# Substitutions in an antibody Fv against a TusA family sulfurtransferase

Target, sulfurtransferase TusA family protein: MIDDTLDCTGLMCPMPIVKLAKKMKEMESGKVLELVADDVGSKEDVPAWCNRTGNELVDQKEEGGKFIYYVKKK

Starting Fv, numbered sequentially along each chain: VH: QVQLQESGPGLVKPSETLSLTCAVSGHSISSGGDWGWIRQPPGRGLEWIGSIDHRRITNTNPSLKSRATISVDTSKNQFSLKLNSVTAADTAVYYCARMSNRGFGIDYWGQGTLVTVSS VL: DIQLTQSPSFLSASVGDRVTIICRASQGINVKLAWYQQKPGKAPKLLIYAAILEESGVPSRFSGSGSGTEFTLTISSLQPEDFATYYCQQDYNGIWTFGQGTKVEIK

Predicted complex (target, then binder):
Amino acid sequence: MIDDTLDCTGLMCPMPIVKLAKKMKEMESGKVLELVADDVGSKEDVPAWCNRTGNELVDQKEEGGKFIYYVKKK
Amino acid sequence: QVQLQESGPGLVKPSETLSLTCAVSGHSISSGGDWGWIRQPPGRGLEWIGSIDHRRITNTNPSLKSRATISVDTSKNQFSLKLNSVTAADTAVYYCARMSNRGFGIDYWGQGTLVTVSS
Amino acid sequence: DIQLTQSPSFLSASVGDRVTIICRASQGINVKLAWYQQKPGKAPKLLIYAAILEESGVPSRFSGSGSGTEFTLTISSLQPEDFATYYCQQDYNGIWTFGQGTKVEIK
């Protein structure tokens, strides 16, 4: 159940987190964002940002050279 | 909740070694992150001293590299600063902190401890 | 070393004023810049990270902008509790530096 998608391919650290944070401000509590990135730094950054802000990293996967994160707004 | 607390002597004699420890609670140093030290002479600005990560990789302010040693004890969840050959110029409030070299800033600071270098 | 230079070093303003503090880096640092507020006798408090992101619990009147070499902290409507010293800080290459600080006084 994905409520929106944010494509951060082609962006380097910390830009995926910048876009994630701005998008989360628009989302209602409980909604799930699919974040797509291709910078390997996102593998450390996204979990860390979620932990820091209290948003939930519900799932993640790697597919076709991309890293995909499912982030639920607190 | 992450908390950091500095400890160590508040008075150090010139030419001796300043030694401080930061106890970390609410988070494991082994889980990652950069941990380090910042100082502020009375009435002056902030100066980064250095940082260490859980793999014991350090970065140190080049102006202090010959005198500063930062270490970590993951079993005690603590990290430490030793600054050799101190002078009055090393008198400052010393803060320990959780840092990030990824643009996330310093989100947790200790309360700070004043260390005075005086005979 | 990447030098950060803040402008102005001192600022006097009235409650309700829009206040702007500039931080200039000696080389490009992308968006790896943070802003801190420090009140006397207290540890600094993070306001802005990644140049533009507000830390949790920071009043909405604080905002950051910029990238590369020029960055701005804006207080949209200065409040009495905003009397403090403000620092920028960069961590671009693992060697951390702070600006010299901007002291904001209420007129």
């Amino acid at each position: 159940m994905i409520d929106d998608t944010l494509d951060c391919t082609g962006l380097m650290c910390p830009m995926p987190i910048v876009k994630l944070a701005k998008k989360m401000k628009e989302m209602e509590s409980g909604k799930v964002l699919e974040l797509v990135a291709d910078d390997v730094g996102s593998k450390e950054d996204v979990p860390a940002w979620c932990n820091r802000t209290g948003n939930e990293l519900v799932d993640q996967k790697e597919e076709g050279g991309k890293f995909i994160y499912y982030v639920k707004k607190k | 909740q992450v908390q950091l607390q500095e400890s160590g002597p508040g008075l150090v004699k010139p030419s001796e070694t300043l030694s401080l420890t930061c106890a970390v609670s609410g988070h494991s140093i082994s889980s990652g992150g950069d941990w380090g030290w910042i100082r502020q002479p009375p009435g002056r600005g902030l100066e980064w001293i250095g940082s260490i990560d859980h793999r014991r990789i350090t970065n140190t302010n080049p102006s202090l590299k010959s005198r500063a040693t930062i270490s970590v004890d993951t079993s005690k969840n603590q990290f430490s600063l030793k600054l050799n050959s101190v002078t009055a110029a090393d008198t400052a409030v010393y803060y320990c902190a959780r840092m990030s070299n990824r643009g996330f800033g310093i989100d947790y600071w200790g309360q700070g401890t004043l260390v005075t270098v005086s005979s | 070393d990447i030098q950060l230079t803040q402008s102005p070093s001192f600022l006097s303003a009235s409650v309700g004023d829009r206040v702007t503090i500039i931080c200039r880096a000696s080389q490009g640092i992308n968006v790896k810049l943070a802003w801190y507020q420090q009140k006397p006798g207290k540890a600094p408090k993070l306001l802005i990270y990644a140049a533009i992101l507000e830390e949790s619990g920071v009043p909405s009147r604080f905002s950051g902008s910029g990238s590369g070499t020029e960055f701005t902290l804006t207080i949209s409507s200065l409040q009495p509790e905003d009397f403090a010293t403000y620092y920028c800080q960069q961590d671009y290459n693992g060697i951390w530096t702070f600006g010299q600080g901007t002291k904001v006084e209420i007129k």

All structures and binding outcomes here were computed, and none was measured experimentally.

## Heavy F104->D and light V31->I

The predicted interaction with the target suffered greatly under heavy F104->D and light V31->I. In the starting Fv, the first reference, heavy F104 in CDR-H3 lay against target I17 and D45, its backbone hydrogen-bonded to target R52. Light V31 in CDR-L1 rested on target P14 and M15. The variant could not be placed reliably, though an acid beside target D45 was a plausible liability.

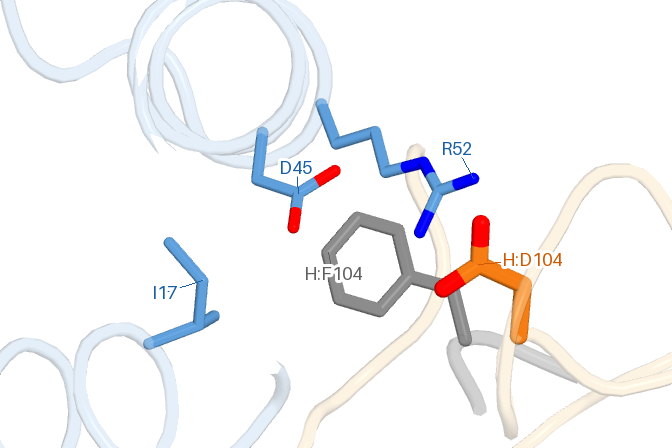
Heavy F104->D beside target I17, D45 and R52, with the old side chain gray, the new one orange and target residues blue. Only one of the repeated predictions is pictured each time, with dashes for its possible hydrogen bonds; the text counts only contacts that most of the models share.

## Heavy R102->Y and light L53->F

With heavy R102->Y and light L53->F, the modelled interface bound far worse. Heavy R102 in CDR-H3 had formed salt bridges with target E44 and D45, touched target C13 and hydrogen-bonded to the backbone of target G41. Light L53 in CDR-L2 had covered target V18 and A21. No dependable complex emerged to show whether lost charge or added bulk mattered more.

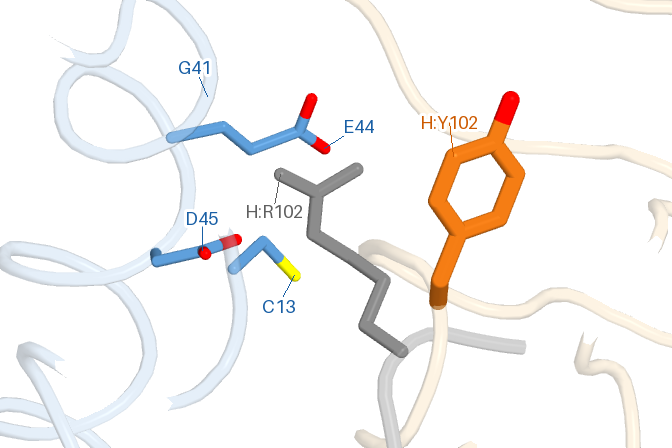
Heavy R102->Y with target C13, G41, E44 and D45.

## Heavy R102->V and D107->Y

The binder with heavy R102->V and D107->Y was expected to bind less avidly than the reference. Valine only grazed target C13 and P14, while tyrosine replaced a CDR-H3 salt bridge to target R52 with a glancing contact. Light Y49 also lost its packing against that arginine. Giving up salt bridges at both positions probably contributed.

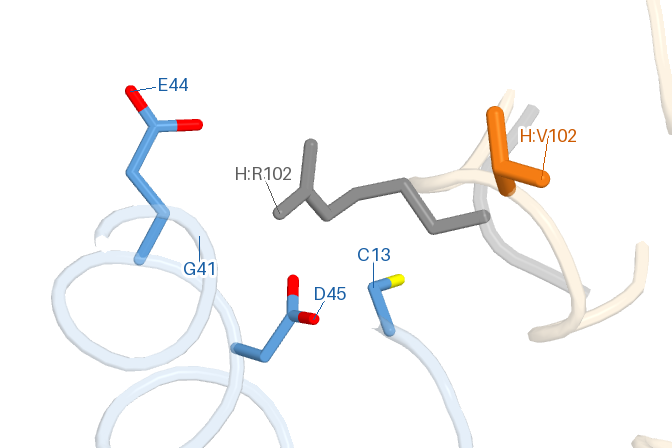
Heavy R102->V near target C13, G41, E44 and D45.

## Heavy F104->L and light I52->E

Predicted affinity rose when the binder carried heavy F104->L and light I52->E, and this design became the reference. The smaller leucine preserved the contacts with target I17, D45 and R52. In CDR-L2, glutamate traded nonpolar contact with target V18 for a salt bridge to target K22, and the backbone of heavy G33 gained a hydrogen bond to target E44. The new charge pair may have helped, but neither substitution was tested alone.

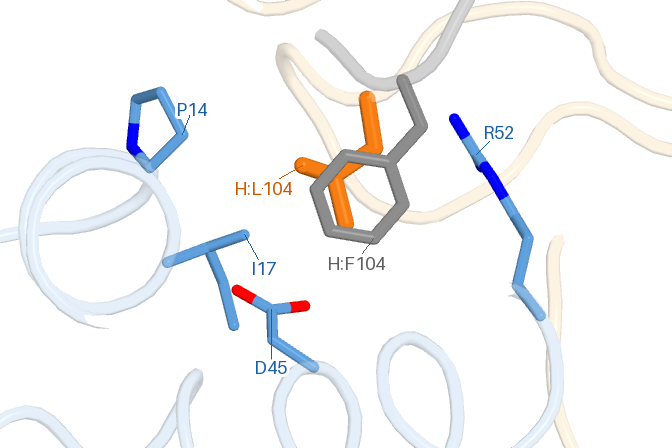
Heavy F104->L among target P14, I17, D45 and R52.

## Heavy D107->P

Heavy D107->P produced tighter predicted binding and was carried forward. Proline still lay against target R52 but gave up the aspartate's salt bridge, and the heavy G33 hydrogen bond disappeared too. These contacts did not explain the gain. Proline may have steadied CDR-H3, while light E55 still offered the arginine an acidic partner.

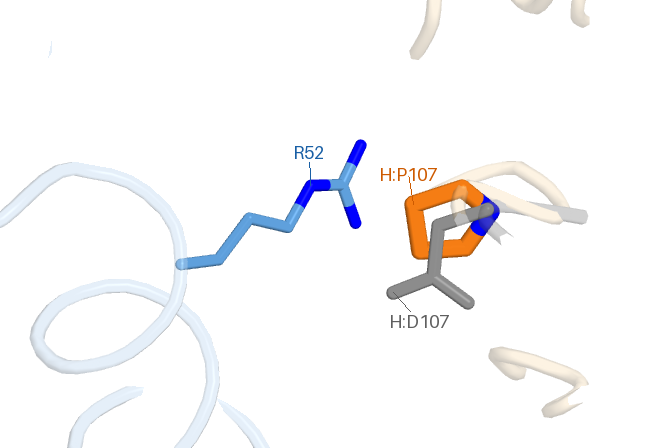
Heavy D107->P beside target R52.

## Heavy R102->N and light E52->F

The computed interaction suffered with heavy R102->N and light E52->F. Asparagine kept contact with target C13 but offered only a hydrogen bond to target D45 in place of the arginine's salt bridges. Phenylalanine lost the bridge to target K22 and merely brushed target V18. A new hydrogen bond from heavy S100 to target R52 apparently could not compensate.

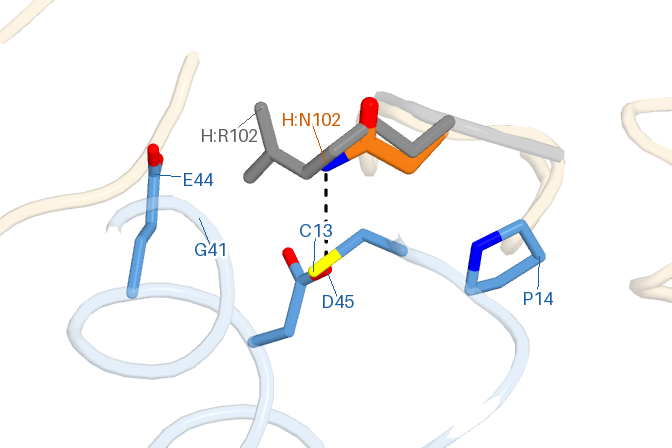
Heavy R102->N with target C13, P14, G41, E44 and D45.

## Heavy Y108->F

For the heavy Y108->F variant, the interface was predicted to bind worse. This CDR-H3 tyrosine had only skimmed target R52, and phenylalanine made no lasting contact. So marginal a contact explained little, and the hydroxyl may instead have mattered within the Fv.

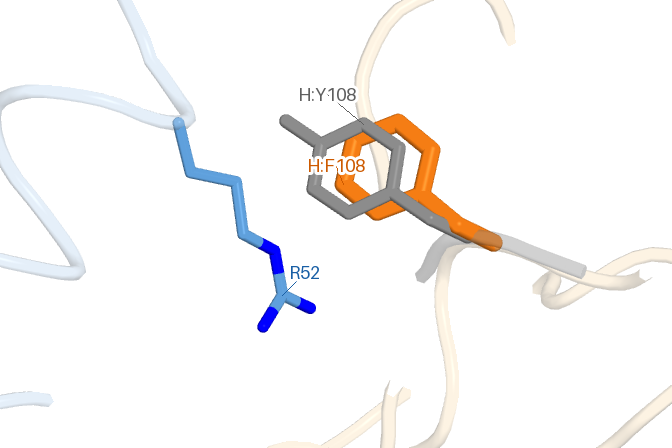
Heavy Y108->F and target R52.

## Heavy R102->Y and light E52->P

The binder with heavy R102->Y and light E52->P was expected to bind far less avidly than the reference. Tyrosine lay against target C13, P14 and D45 but could not form salt bridges, and proline lost touch with target K22. Heavy S100 again hydrogen-bonded to target R52. Packing seemed a poor replacement for charge pairing, and proline may also have strained CDR-L2.

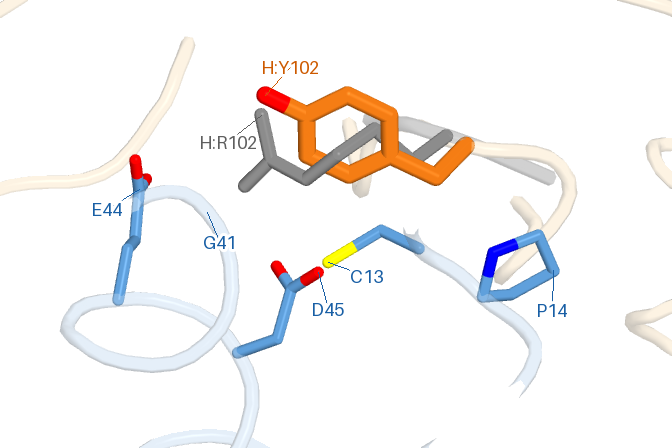
Heavy R102->Y among target C13, P14, G41, E44 and D45.

## Light K32->R and L53->F

Predicted affinity fell sharply when the binder carried light K32->R and L53->F. In CDR-L1, arginine kept the lysine's contact with target P14 and added a hydrogen bond to the backbone of target C13. Phenylalanine stayed on target V18 and A21 but left I17 and reached K22 and K25. Heavy R102 lost its bridge to target E44, and light V31 and A50 came off target P14, suggesting that the larger side chains had shifted the Fv.

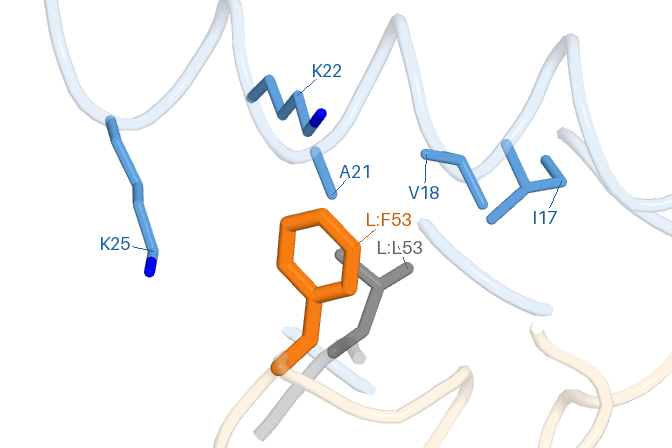
Light L53->F with target I17, V18, A21, K22 and K25.

## Heavy R102->D and P107->R

Heavy R102->D with P107->R produced weaker modelled binding. Aspartate still touched target C13 and D45, but now put a negative charge next to the latter, a likely source of repulsion. The new arginine lay against target R52 and hydrogen-bonded to its backbone, and light E52 gained contact with target V18. Those additions evidently fell short.

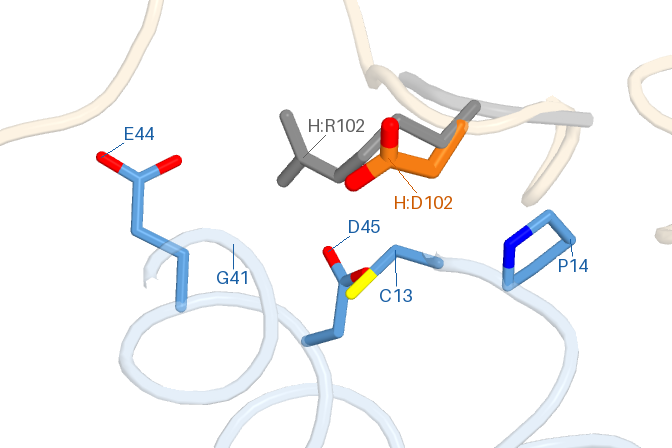
Heavy R102->D near target C13, P14, G41, E44 and D45.

## Heavy L104->F and light Y49->L

The predicted interaction suffered badly with heavy L104->F and light Y49->L. The restored phenylalanine touched target P14, I17 and D45 but lacked the backbone hydrogen bond to target R52. Light Y49, a framework residue, had hydrogen-bonded to target W49 and leaned on both it and target R52, whereas leucine scarcely reached the arginine. Light L53 also left target I17, while light E52 gained target V18. A loosened grip around target R52, from either substitution or both, was a plausible cause.

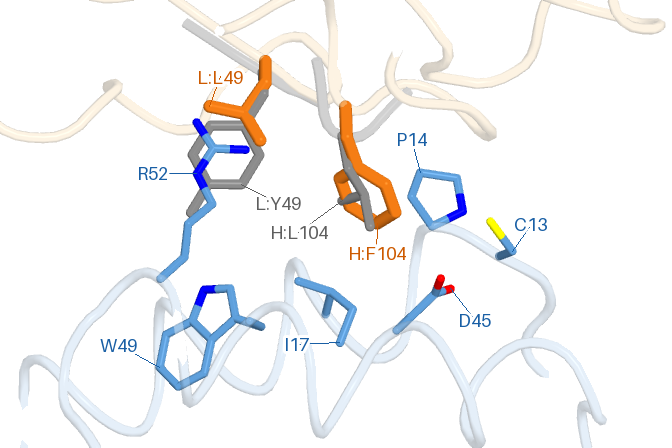
Heavy L104->F and light Y49->L with target C13, P14, I17, D45, W49 and R52.

## Heavy L104->Y

With heavy L104->Y, the modelled interface bound far worse. Tyrosine retained the leucine's contacts, reached target P14 and hydrogen-bonded to target D45, but light Y49 lost its packing against target W49. The ring may have won its extra contacts by disturbing the neighbouring fit.

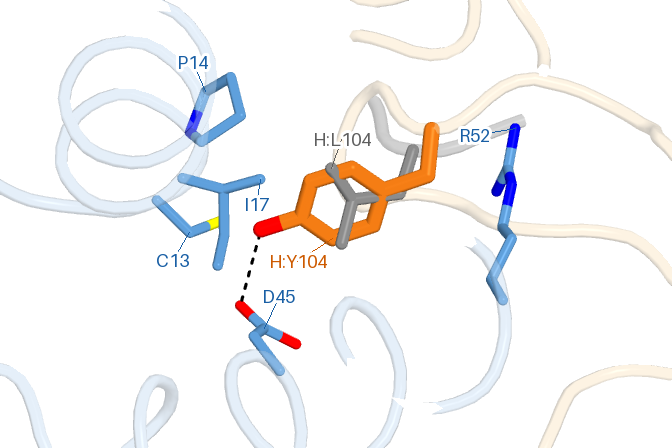
Heavy L104->Y among target C13, P14, I17, D45 and R52.

## Heavy L104->I

The binder with heavy L104->I was expected to bind far less avidly than the reference. Isoleucine held target I17 and the backbone hydrogen bond to target R52 but no longer rested on target D45. New contacts from heavy G33 to target E44 and from light K32 to target C13 did not rescue it. Since these isomers differ in where they branch, the site appeared sensitive to shape as well as size.

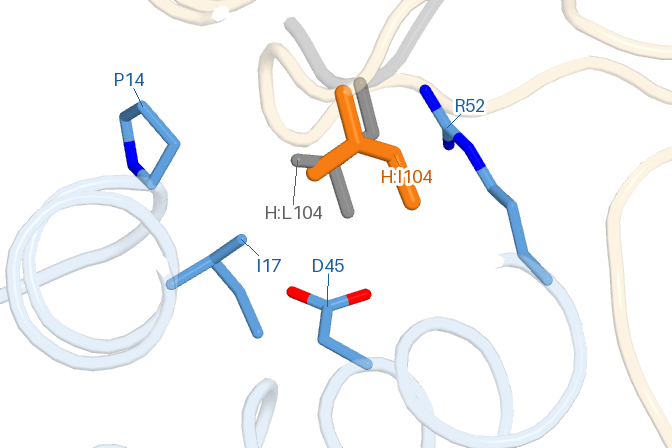
Heavy L104->I beside target P14, I17, D45 and R52.

## Light L53->W

Predicted affinity fell steeply when the binder carried light L53->W. Leucine had fitted against target I17, V18 and A21, and the variant gave no trustworthy binding arrangement. As both designs with phenylalanine here also fared badly, this helical surface probably had too little room for an aromatic ring.

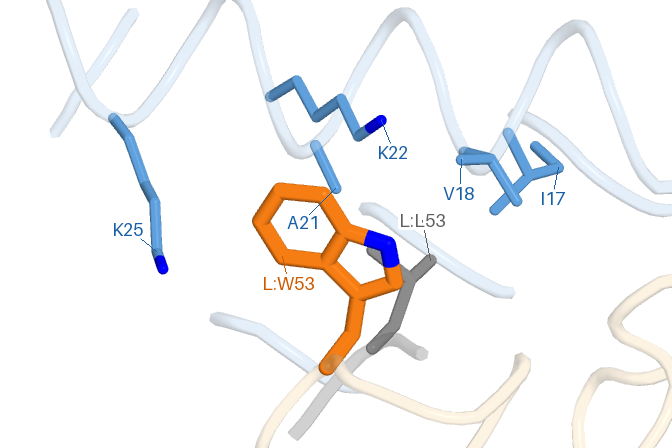
Light L53->W with target I17, V18, A21, K22 and K25.

## Heavy Y108->R and light E52->Q

Heavy Y108->R with light E52->Q produced weaker computed binding. Arginine lost the tyrosine's faint contact with target R52. Glutamine lay against target V18 and K22, replacing the salt bridge to the lysine with a hydrogen bond. The missing charge may have mattered, but changing heavy Y108 alone had already been unfavourable.

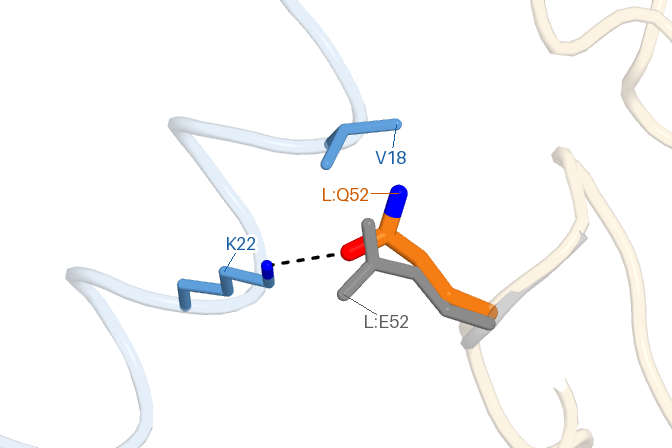
Light E52->Q beside target V18 and K22.

## Heavy D34->E and N101->P

The predicted interaction benefited from heavy D34->E and N101->P, and both were kept. Heavy D34 in CDR-H1 had sat near the like-charged target E44, whereas glutamate made no persistent target contact. In CDR-H3, asparagine had grazed target E44 and proline grazed target D45. Nearby, heavy S100 gained a hydrogen bond to target R52, heavy R102 settled against target G41, and heavy L104 reached target P14. Reduced repulsion, a better-set loop or both could have been responsible.

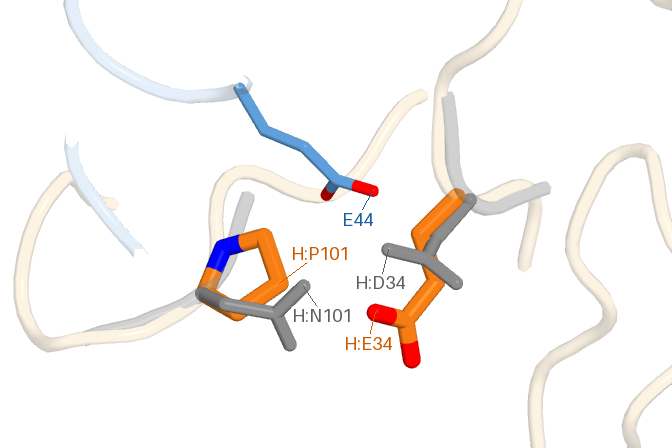
Heavy D34->E and N101->P with target E44.

## The design with heavy D34->E, N101->P, F104->L, D107->P and light I52->E

This combination was the best overall. It was predicted to bind far better than the starting Fv, through a confidently modelled interface.

Final Fv: VH: QVQLQESGPGLVKPSETLSLTCAVSGHSISSGGEWGWIRQPPGRGLEWIGSIDHRRITNTNPSLKSRATISVDTSKNQFSLKLNSVTAADTAVYYCARMSPRGLGIPYWGQGTLVTVSS VL: DIQLTQSPSFLSASVGDRVTIICRASQGINVKLAWYQQKPGKAPKLLIYAAELEESGVPSRFSGSGSGTEFTLTISSLQPEDFATYYCQQDYNGIWTFGQGTKVEIK

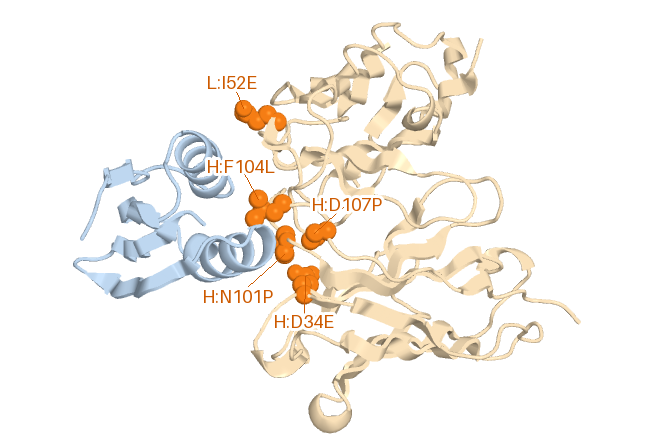
The whole final complex, with the target pale blue, the binder pale orange and side chains changed from the start as orange spheres.

The predictions favoured complementary charges around a closely fitted nonpolar centre. Heavy R102 paired with target E44 and D45, and every design replacing it lost ground, although each carried a second substitution. Light E52, E54 and E55 met target K22, K25 and R52 respectively, though the last two glutamates were never varied.

At the centre, the models preferred leucine both at heavy 104, against target P14, I17 and D45, and at light 53, against target I17, V18 and A21. Light V31, K32 and A50 surrounded target P14, while light Y49 supplied a ring and a hydrogen bond at target W49. Proline was favoured over aspartate at heavy 107, and tyrosine was worth keeping at heavy 108. Heavy E34 and P101 were supported only as a pair.

The predictions argued against acids near target E44 and D45, aromatic rings at light 53, and tyrosine or isoleucine at heavy 104. They also discouraged adding contacts at the expense of existing salt bridges or the fit of the two leucines.